Student: The target is a MaoC-like domain-containing protein from Alphaproteobacteria.

Target sequence: MVTGERSWFDDLVVGEVQRSRTLTVDRDAMLDYARRYDPWDFHVDEAAATQSHFGGLIASGGYTISLSYILGHETMAKDGKPWAFLGGFDWQLKFQKPVRAGDALTLTDTILELTPSRKGGRGIVKFRREMWNQAGEVVLSIDIVGLVASRG

Starting minibinder: SIVPEIQIRPLDDSPDSFEVRMTNHPLNENGEEEDPDDADEEEYGELYEAQAEFNEFLLGVSPAIFLNS

Modelled complex:
């Protein structure tokens, strides 16, 4: 049960964009994650990574996703009020560019479609989450179809 | 009921780009897909469990799974 003020399905508008703060990728945190969960050479060993196709260390996909969850607390909201999100039925994640230590990452959530429930009490939201680097490139894109509760 | 499905594929010839998709299929008693709008409170709990399972899968997601052939 989520308490406090919420942004309800009724408050959402197609085309609205919410933007997070910018987060700088911490090298030590990136490496610590990789050593624990994803210890491929190109994630943990700079010399091996430099020799690889990637040309240097890159973040684990899972670490990049964890950063999107952190920033997502700011974008899955309206006027500082978290969406009354009930769950997702479809999650399409596209890892489009490598993430590296020192990258400055910003997240946006854009509402693409809103479909009110036939029964009331909720609606279906399709939204696009995009993580942008300092060069204005999308490094991770996530299209989500989920449910948000209506004001009641 | 909710039946999760996870798919992973490369986006292009580059090992830098790939897609992971999780679809939660709401099924009726006959195994037929139903409208997500018809999901009930029990199915909300199933969505939560499917998301937790997907998050565990994502912990180690890496383009390396396409490089090892």
């Amino acid at each position: 049960m989520v308490t406090g003020e919420r942004s309800w399905f009724d408050d959402l508008v197609v085309g609205e964009v919410q933007r997070s703060r910018t987060l700088t990728v911490d090298r030590d945190a990136m490496l610590d994650y990789a050593r624990r969960y994803d210890p491929w050479d190109f994630h943990v060993d700079e010399a091996a990574a430099t020799q690889s196709h990637f040309g240097g260390l890159i973040a684990s996909g899972g670490y990049t996703i964890s950063l999107s969850y952190i920033l997502g607390h700011e974008t899955m909201a309206k006027d500082g009020k978290p969406w009354a999100f009930l769950g997702g039925f479809d999650w399409q994640l596209k890892f489009q560019k490598p993430v590296r230590a020192g990258d400055a990452l910003t997240l946006t959530d854009t509402i693409l479609e809103l479909t009110p429930s036939r029964k009331g009490g909720r609606g279906i939201v399709k939204f696009r989450r995009e993580m942008w680097n300092q060069a204005g490139e999308v490094v991770l894109s996530i299209d989500i179809v989920g449910l948000v509760a209506s004001r009641g | 009921s909710i039946v999760p499905e996870i798919q992973i594929r490369p986006l292009d010839d580059s090992p830098d780009s790939f897609e992971v998709r999780m679809t939660n299929h709401p099924l009726n008693e006959n195994g037929e897909e139903e409208d997500p709008d018809d999901a009930d409170e029990e199915e909300y709990g199933e969505l939560y469990e499917a998301q937790a399972e997907f998050n565990e899968f994502l912990l180690g997601v890496s383009p390396a799974i396409f490089l090892n052939s």

Tutor: Every structure and binding outcome here is a computational prediction, not a measurement.

Student: Binder Glu19 lies against target Lys94, Asn24 hydrogen-bonds to the target backbone at Gly88 and Phe89, and Asp38 pairs with target Arg118. Suppose E19K/N24Q/D38E were introduced. What would happen to binding?

Tutor: It would probably weaken greatly. No reliable bound arrangement emerges. Placing a lysine beside target Lys94 may cause repulsion, but the three substitutions cannot be judged separately.

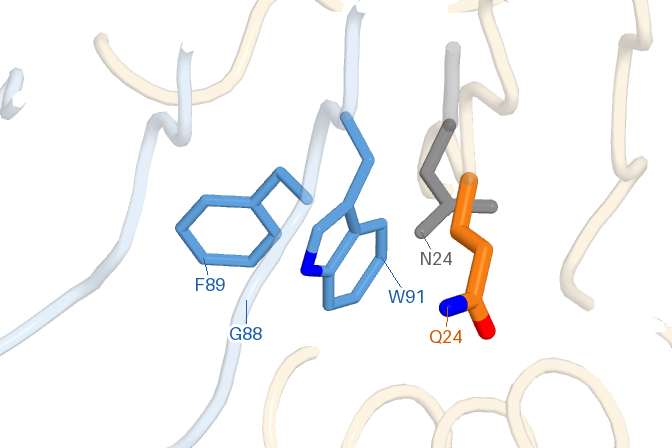
Binder substitution N24Q near target Gly88, Phe89 and Trp91, with the old side chain gray, the new one orange and target residues blue. Throughout, dashed lines are the polar contacts of just the one model drawn; the discussion ignores those that don't recur across predictions.

Student: Binder Met22 rests on target Trp91, and Asn55 hydrogen-bonds to target Tyr69. If M22S/N55L were made, would binding suffer?

Tutor: Yes, predicted binding suffers badly, and the binder's placement becomes uncertain. Serine offers less packing surface and leucine cannot make the side-chain hydrogen bond, so the pair may leave these target rings poorly supported.

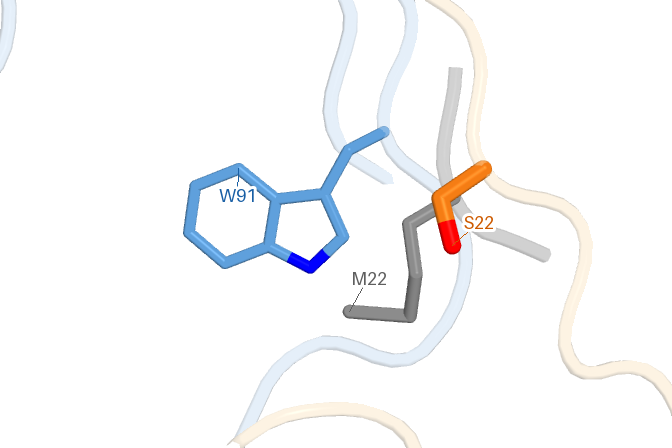
M22S beside target Trp91.

Student: Binder Phe18 packs against target Phe95, Asn24 against target Phe89, and Asp37 bonds with target Ser117, Arg118 and Arg122. Does F18I/N24G/D37E bind more tightly than the running best, still the starting design?

Tutor: No, it is predicted to bind far less tightly, with no trustworthy complex to inspect. Glycine may loosen the binder's strand, or the longer glutamate may overshoot its partners.

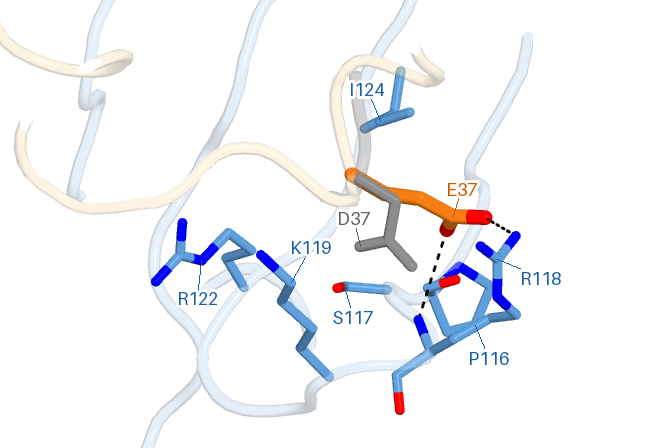
D37E among target Ser117, Arg118, Lys119 and Arg122.

Student: Binder Ser17 only grazes target Phe95 and Gln96, while the binder's Phe54 touches target Leu93. Your verdict on S17D/F54W: tighter, looser or the same?

Tutor: Much looser, by prediction, and no convincing binding mode appears. Tryptophan could be too bulky there, though the added charge could also be responsible.

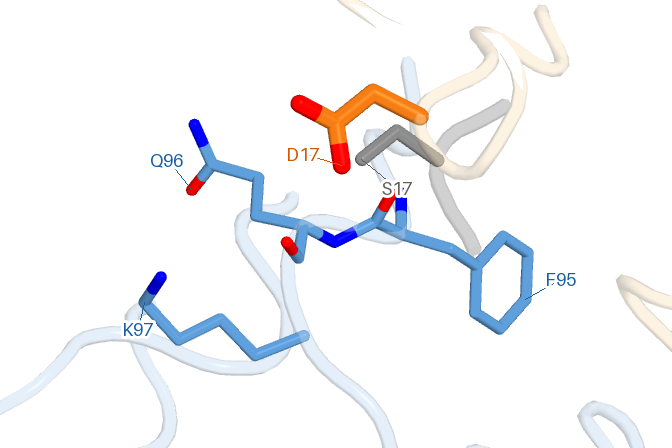
S17D near target Phe95, Gln96 and Lys97.

Student: Binder Pro36, in a loop, touches target Phe89. Tyr44, on the binder's helix, contacts target Leu86 and Leu147 and hydrogen-bonds to target Arg122. Briefly: P36Y/Y44I and binding?

Tutor: The pair improves predicted binding and becomes the running best. Tyr36 reaches target Val145 as well as Phe89. Ile44 keeps both leucines but releases Arg122, and binder Leu47 gains contact with target Gly88. Broader hydrophobic coverage may explain the gain, though neither substitution is tested alone.

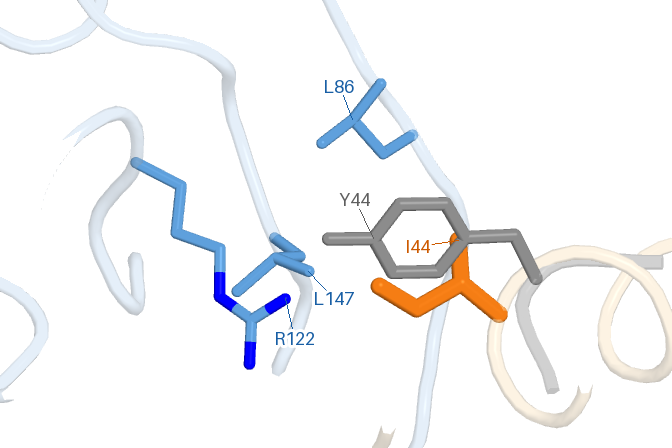
Y44I with target Leu86, Arg122 and Leu147.

Student: In that binder, Ser17 skims target Phe95 and Gln96, Phe18 pairs with target Phe95, and Asn24 bonds to target Gly88 and Phe89. Would S17F/F18I/N24I disrupt binding?

Tutor: Yes, modelled binding weakens. Phe17 reaches target Phe54, Phe95, Lys97 and Pro98, and both isoleucines preserve the backbone pairing between strands. However, the Gly88 hydrogen bond disappears, as does the one from binder Thr23 to target Asp90. The added packing may not repay such losses.

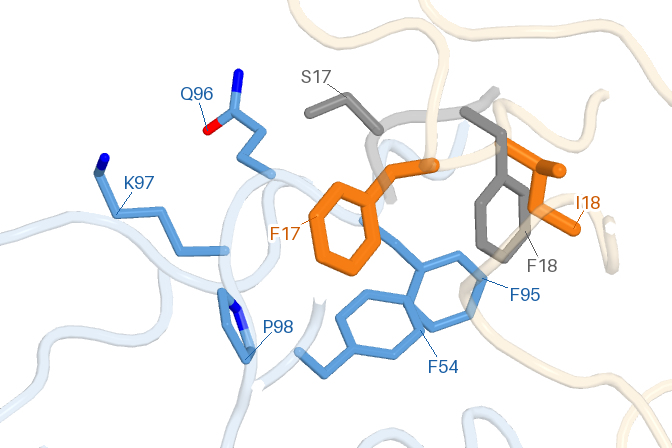
S17F/F18I near target Phe54, Phe95, Lys97 and Pro98.

Student: Binder Asp16 touches target Phe54 and Pro98. Binder Val61 makes a backbone hydrogen bond with target Gly61 and nestles against target Phe95. What would happen with D16V/V61N?

Tutor: Binding would probably weaken sharply. Val16 keeps the old contacts and adds target Lys97, but Asn61 finds no lasting partner, and the binder's helix loses contacts with target Trp91 and Leu93. Putting a polar amide at a hydrophobic spot is the likelier cause, although this candidate does not isolate it.

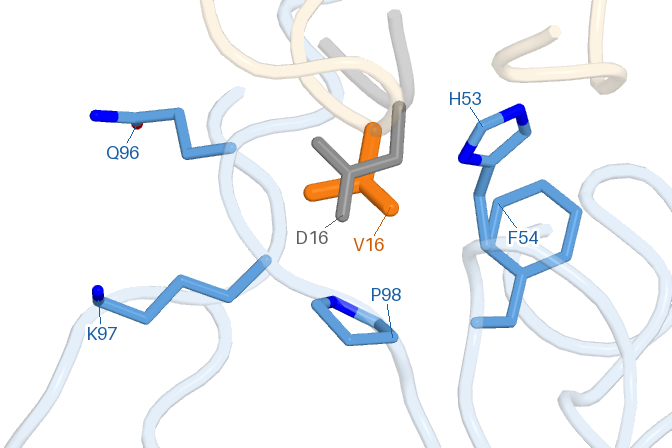
D16V near target Phe54, Lys97 and Pro98.

Student: Binder Leu58 sits against target Ile65 and Leu93. Leu59 touches target Tyr33 and Tyr37, its backbone bonding to Tyr33. Would binding suffer with L58W/L59P?

Tutor: Yes, it is expected to suffer. Trp58 adds packing and a hydrogen bond with target Tyr69, but Pro59 retains only Tyr37. Binder Gln51 also loses its hydrogen bond to target Trp91. Proline may distort the helix, or tryptophan may crowd its neighbours.

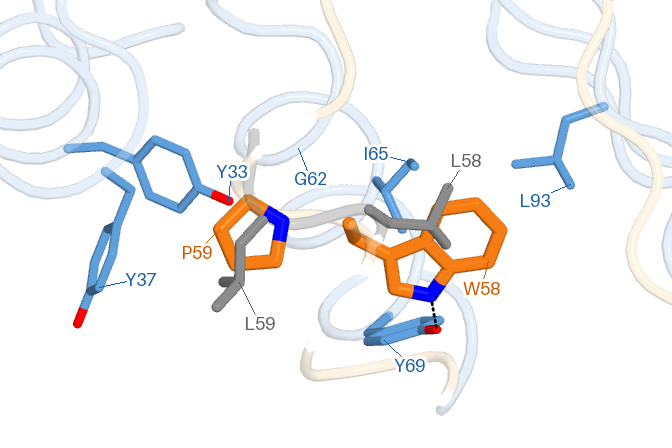
L58W/L59P with target Tyr33, Tyr37, Ile65, Tyr69 and Leu93.

Student: Binder Asp38 forms a salt bridge with target Arg118 and a backbone hydrogen bond to target Lys119. Binder Tyr48 touches target Leu86 and bonds to its backbone. Does D38E/Y48N bind more tightly than the running best?

Tutor: No, about as tightly in the prediction, so it is not kept. Glu38 preserves the salt bridge and Asn48 the Leu86 hydrogen bond. The lost Lys119 bond and Leu86 packing may be minor, or offset by new contacts from binder Tyr36 and Asp37 to target Ile124.

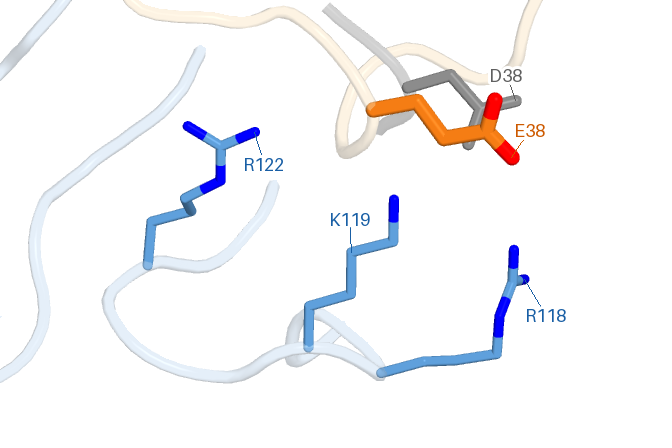
D38E beside target Arg118, Lys119 and Arg122.

Student: D38A alone removes the charge facing target Arg118. Tighter, looser or the same?

Tutor: About the same, as computed, and the running best stands. Ala38 gives up the salt bridge but still bonds to target Lys119 through its backbone. That charge pair seems dispensable, as salt bridges exposed to water often are.

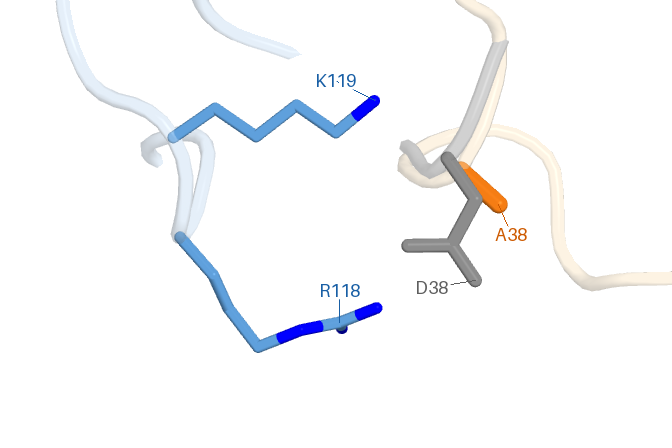
D38A beside target Arg118 and Lys119.

Student: Binder Tyr36 covers target Phe89 and Val145, and Leu47 lies over target Gly87, Gly88 and Phe89. In brief, what does Y36V/L47N do to binding?

Tutor: It severely impairs predicted binding. Val36 trades Val145 for target Ile124, and Asn47 hydrogen-bonds to the Gly88 backbone, while binder Asn24 loses its own bond there. Glycines leave a flat surface that leucine can cover, so a smaller residue at 36 and a polar one at 47 may leave this patch underpacked.

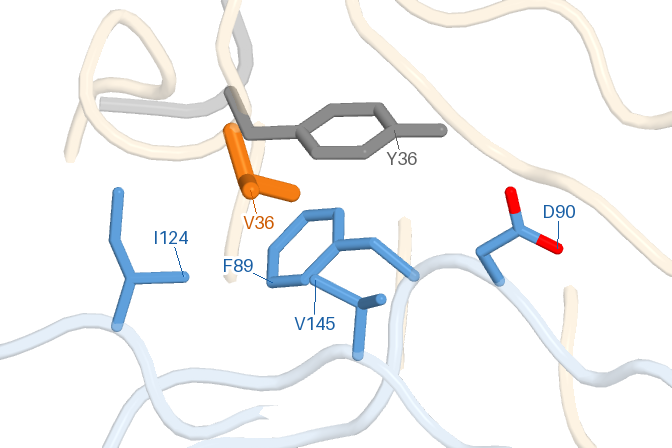
Y36V with target Phe89, Asp90, Ile124 and Val145.

Student: Binder Met22 and Gln51 both contact target Trp91, the glutamine through a side-chain hydrogen bond as well as packing. Would M22S/Q51F disrupt binding?

Tutor: No, it enhances modelled binding, and both substitutions carry forward. Ser22 keeps the backbone pairing and contact with Trp91, while Phe51 packs against target Tyr69 and Trp91. Since M22S also appears in the poor candidate with N55L, context evidently matters. Perhaps the small serine makes room for a ring that suits these aromatic neighbours.

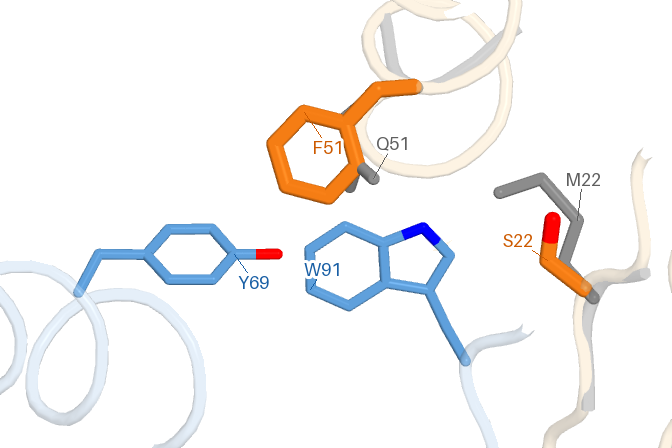
M22S/Q51F with target Tyr69 and Trp91.

Student: Binder Asp38 still engages target Arg118 and Lys119, while the binder's Tyr48 and Ile65 have no consistent target partner in this design. Suppose D38S/Y48R/I65Q were introduced. What would happen?

Tutor: Binding would likely improve, making this the running best. Ser38 keeps only the backbone bond to Lys119, and binder Asp35 regains a salt bridge to Arg118 that was lost in the previous step. Arg48 and Gln65 make no persistent contacts here, so the interface offers no clear explanation.

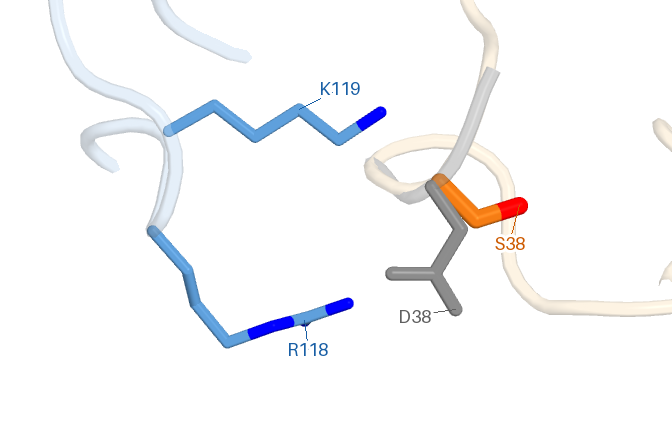
D38S beside target Arg118 and Lys119.

Student: Binder Ser17 now rests against target Gln96. If S17V were made, would binding suffer?

Tutor: No, it is predicted to hold about steady, and serine stays. Valine touches the same Gln96, suggesting that a little extra hydrophobic surface gains nothing much here.

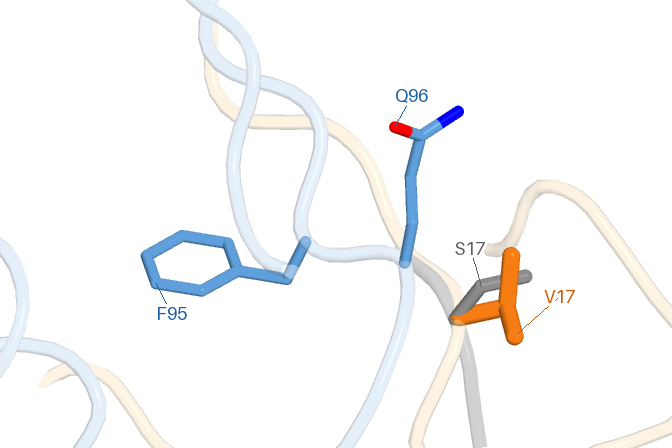
S17V near target Phe95 and Gln96.

Student: Binder Ala64 tucks against target Trp40 and Phe42. Does the A64L variant bind more tightly than the running best?

Tutor: No, far less tightly, according to the prediction. Leu64 still touches both rings, but binder Leu67 loses target Phe42, and binder Asp37 loses a salt bridge to target Arg122. The site probably has room for a methyl group, while leucine pushes the binder out of position.

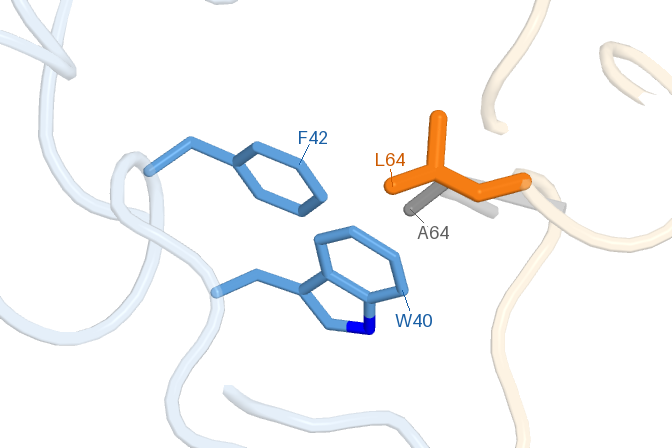
A64L against target Trp40 and Phe42.

Student: Binder Pro26, on the pairing strand, currently has no stable contact with the target. What is the verdict on P26V?

Tutor: Tighter, as modelled, and it is kept. Val26 reaches target Phe89, binder Thr23 regains its hydrogen bond to target Asp90, and binder Asn24 regains its bond to target Gly88. Valine suits strands better than proline does, so it may settle this whole stretch.

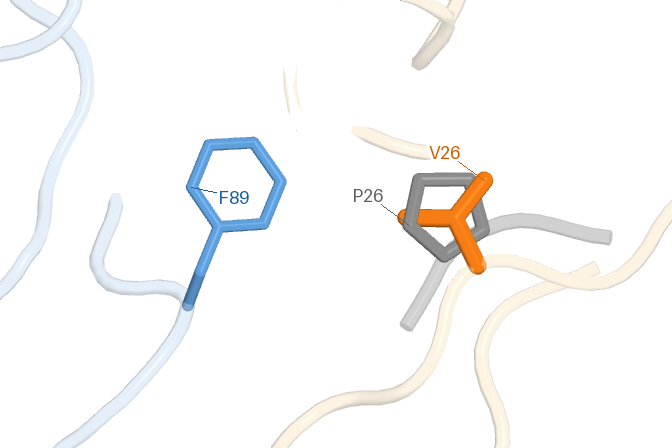
P26V beside target Phe89.

Student: Which design is best overall?

Tutor: The one carrying M22S/P26V/P36Y/D38S/Y44I/Y48R/Q51F/I65Q. It is predicted to bind far better than the start, with a confidently modelled interface.

Final sequence: SIVPEIQIRPLDDSPDSFEVRSTNHVLNENGEEEDYDSADEEEIGELREAFAEFNEFLLGVSPAQFLNS

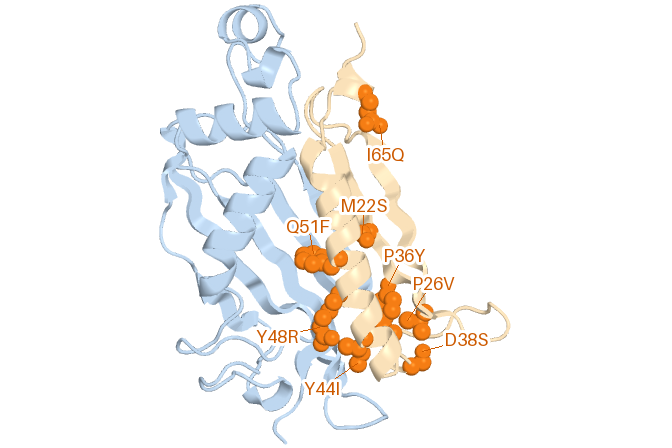
The whole final complex, with the target pale blue, the binder pale orange and side chains that differ from the start as orange spheres.

Student: So what does this target want from a binder?

Tutor: The predictions favor a binder strand whose residues 18, 20, 22 and 24 pair backbone to backbone with target Phe95, Leu93, Trp91 and Phe89, with Asn24 also bonding to target Gly88. Around it, they favor hydrophobic cover: binder Val26, Tyr36 and Leu47 over target Phe89, Ile44 against target Leu86 and Leu147, and Phe51, accompanied by a small Ser22, against target Tyr69 and Trp91.

The best design also retains binder Asp37 among target Ser117, Arg118 and Arg122, Asn55 bonding to target Tyr69, and the binder's nonpolar Leu58, Leu59 and Val61. Binder position 38 needs no negative charge, and 17 accepts serine or valine.

The clearest thing to avoid is bulk at binder position 64, where alanine fits against target Trp40 and Phe42. The predictions also lean against polar residues at binder positions 47 and 61, replacing Asn24, and tryptophan at 54 or 58 or proline at 59, though those warnings all come from combined substitutions.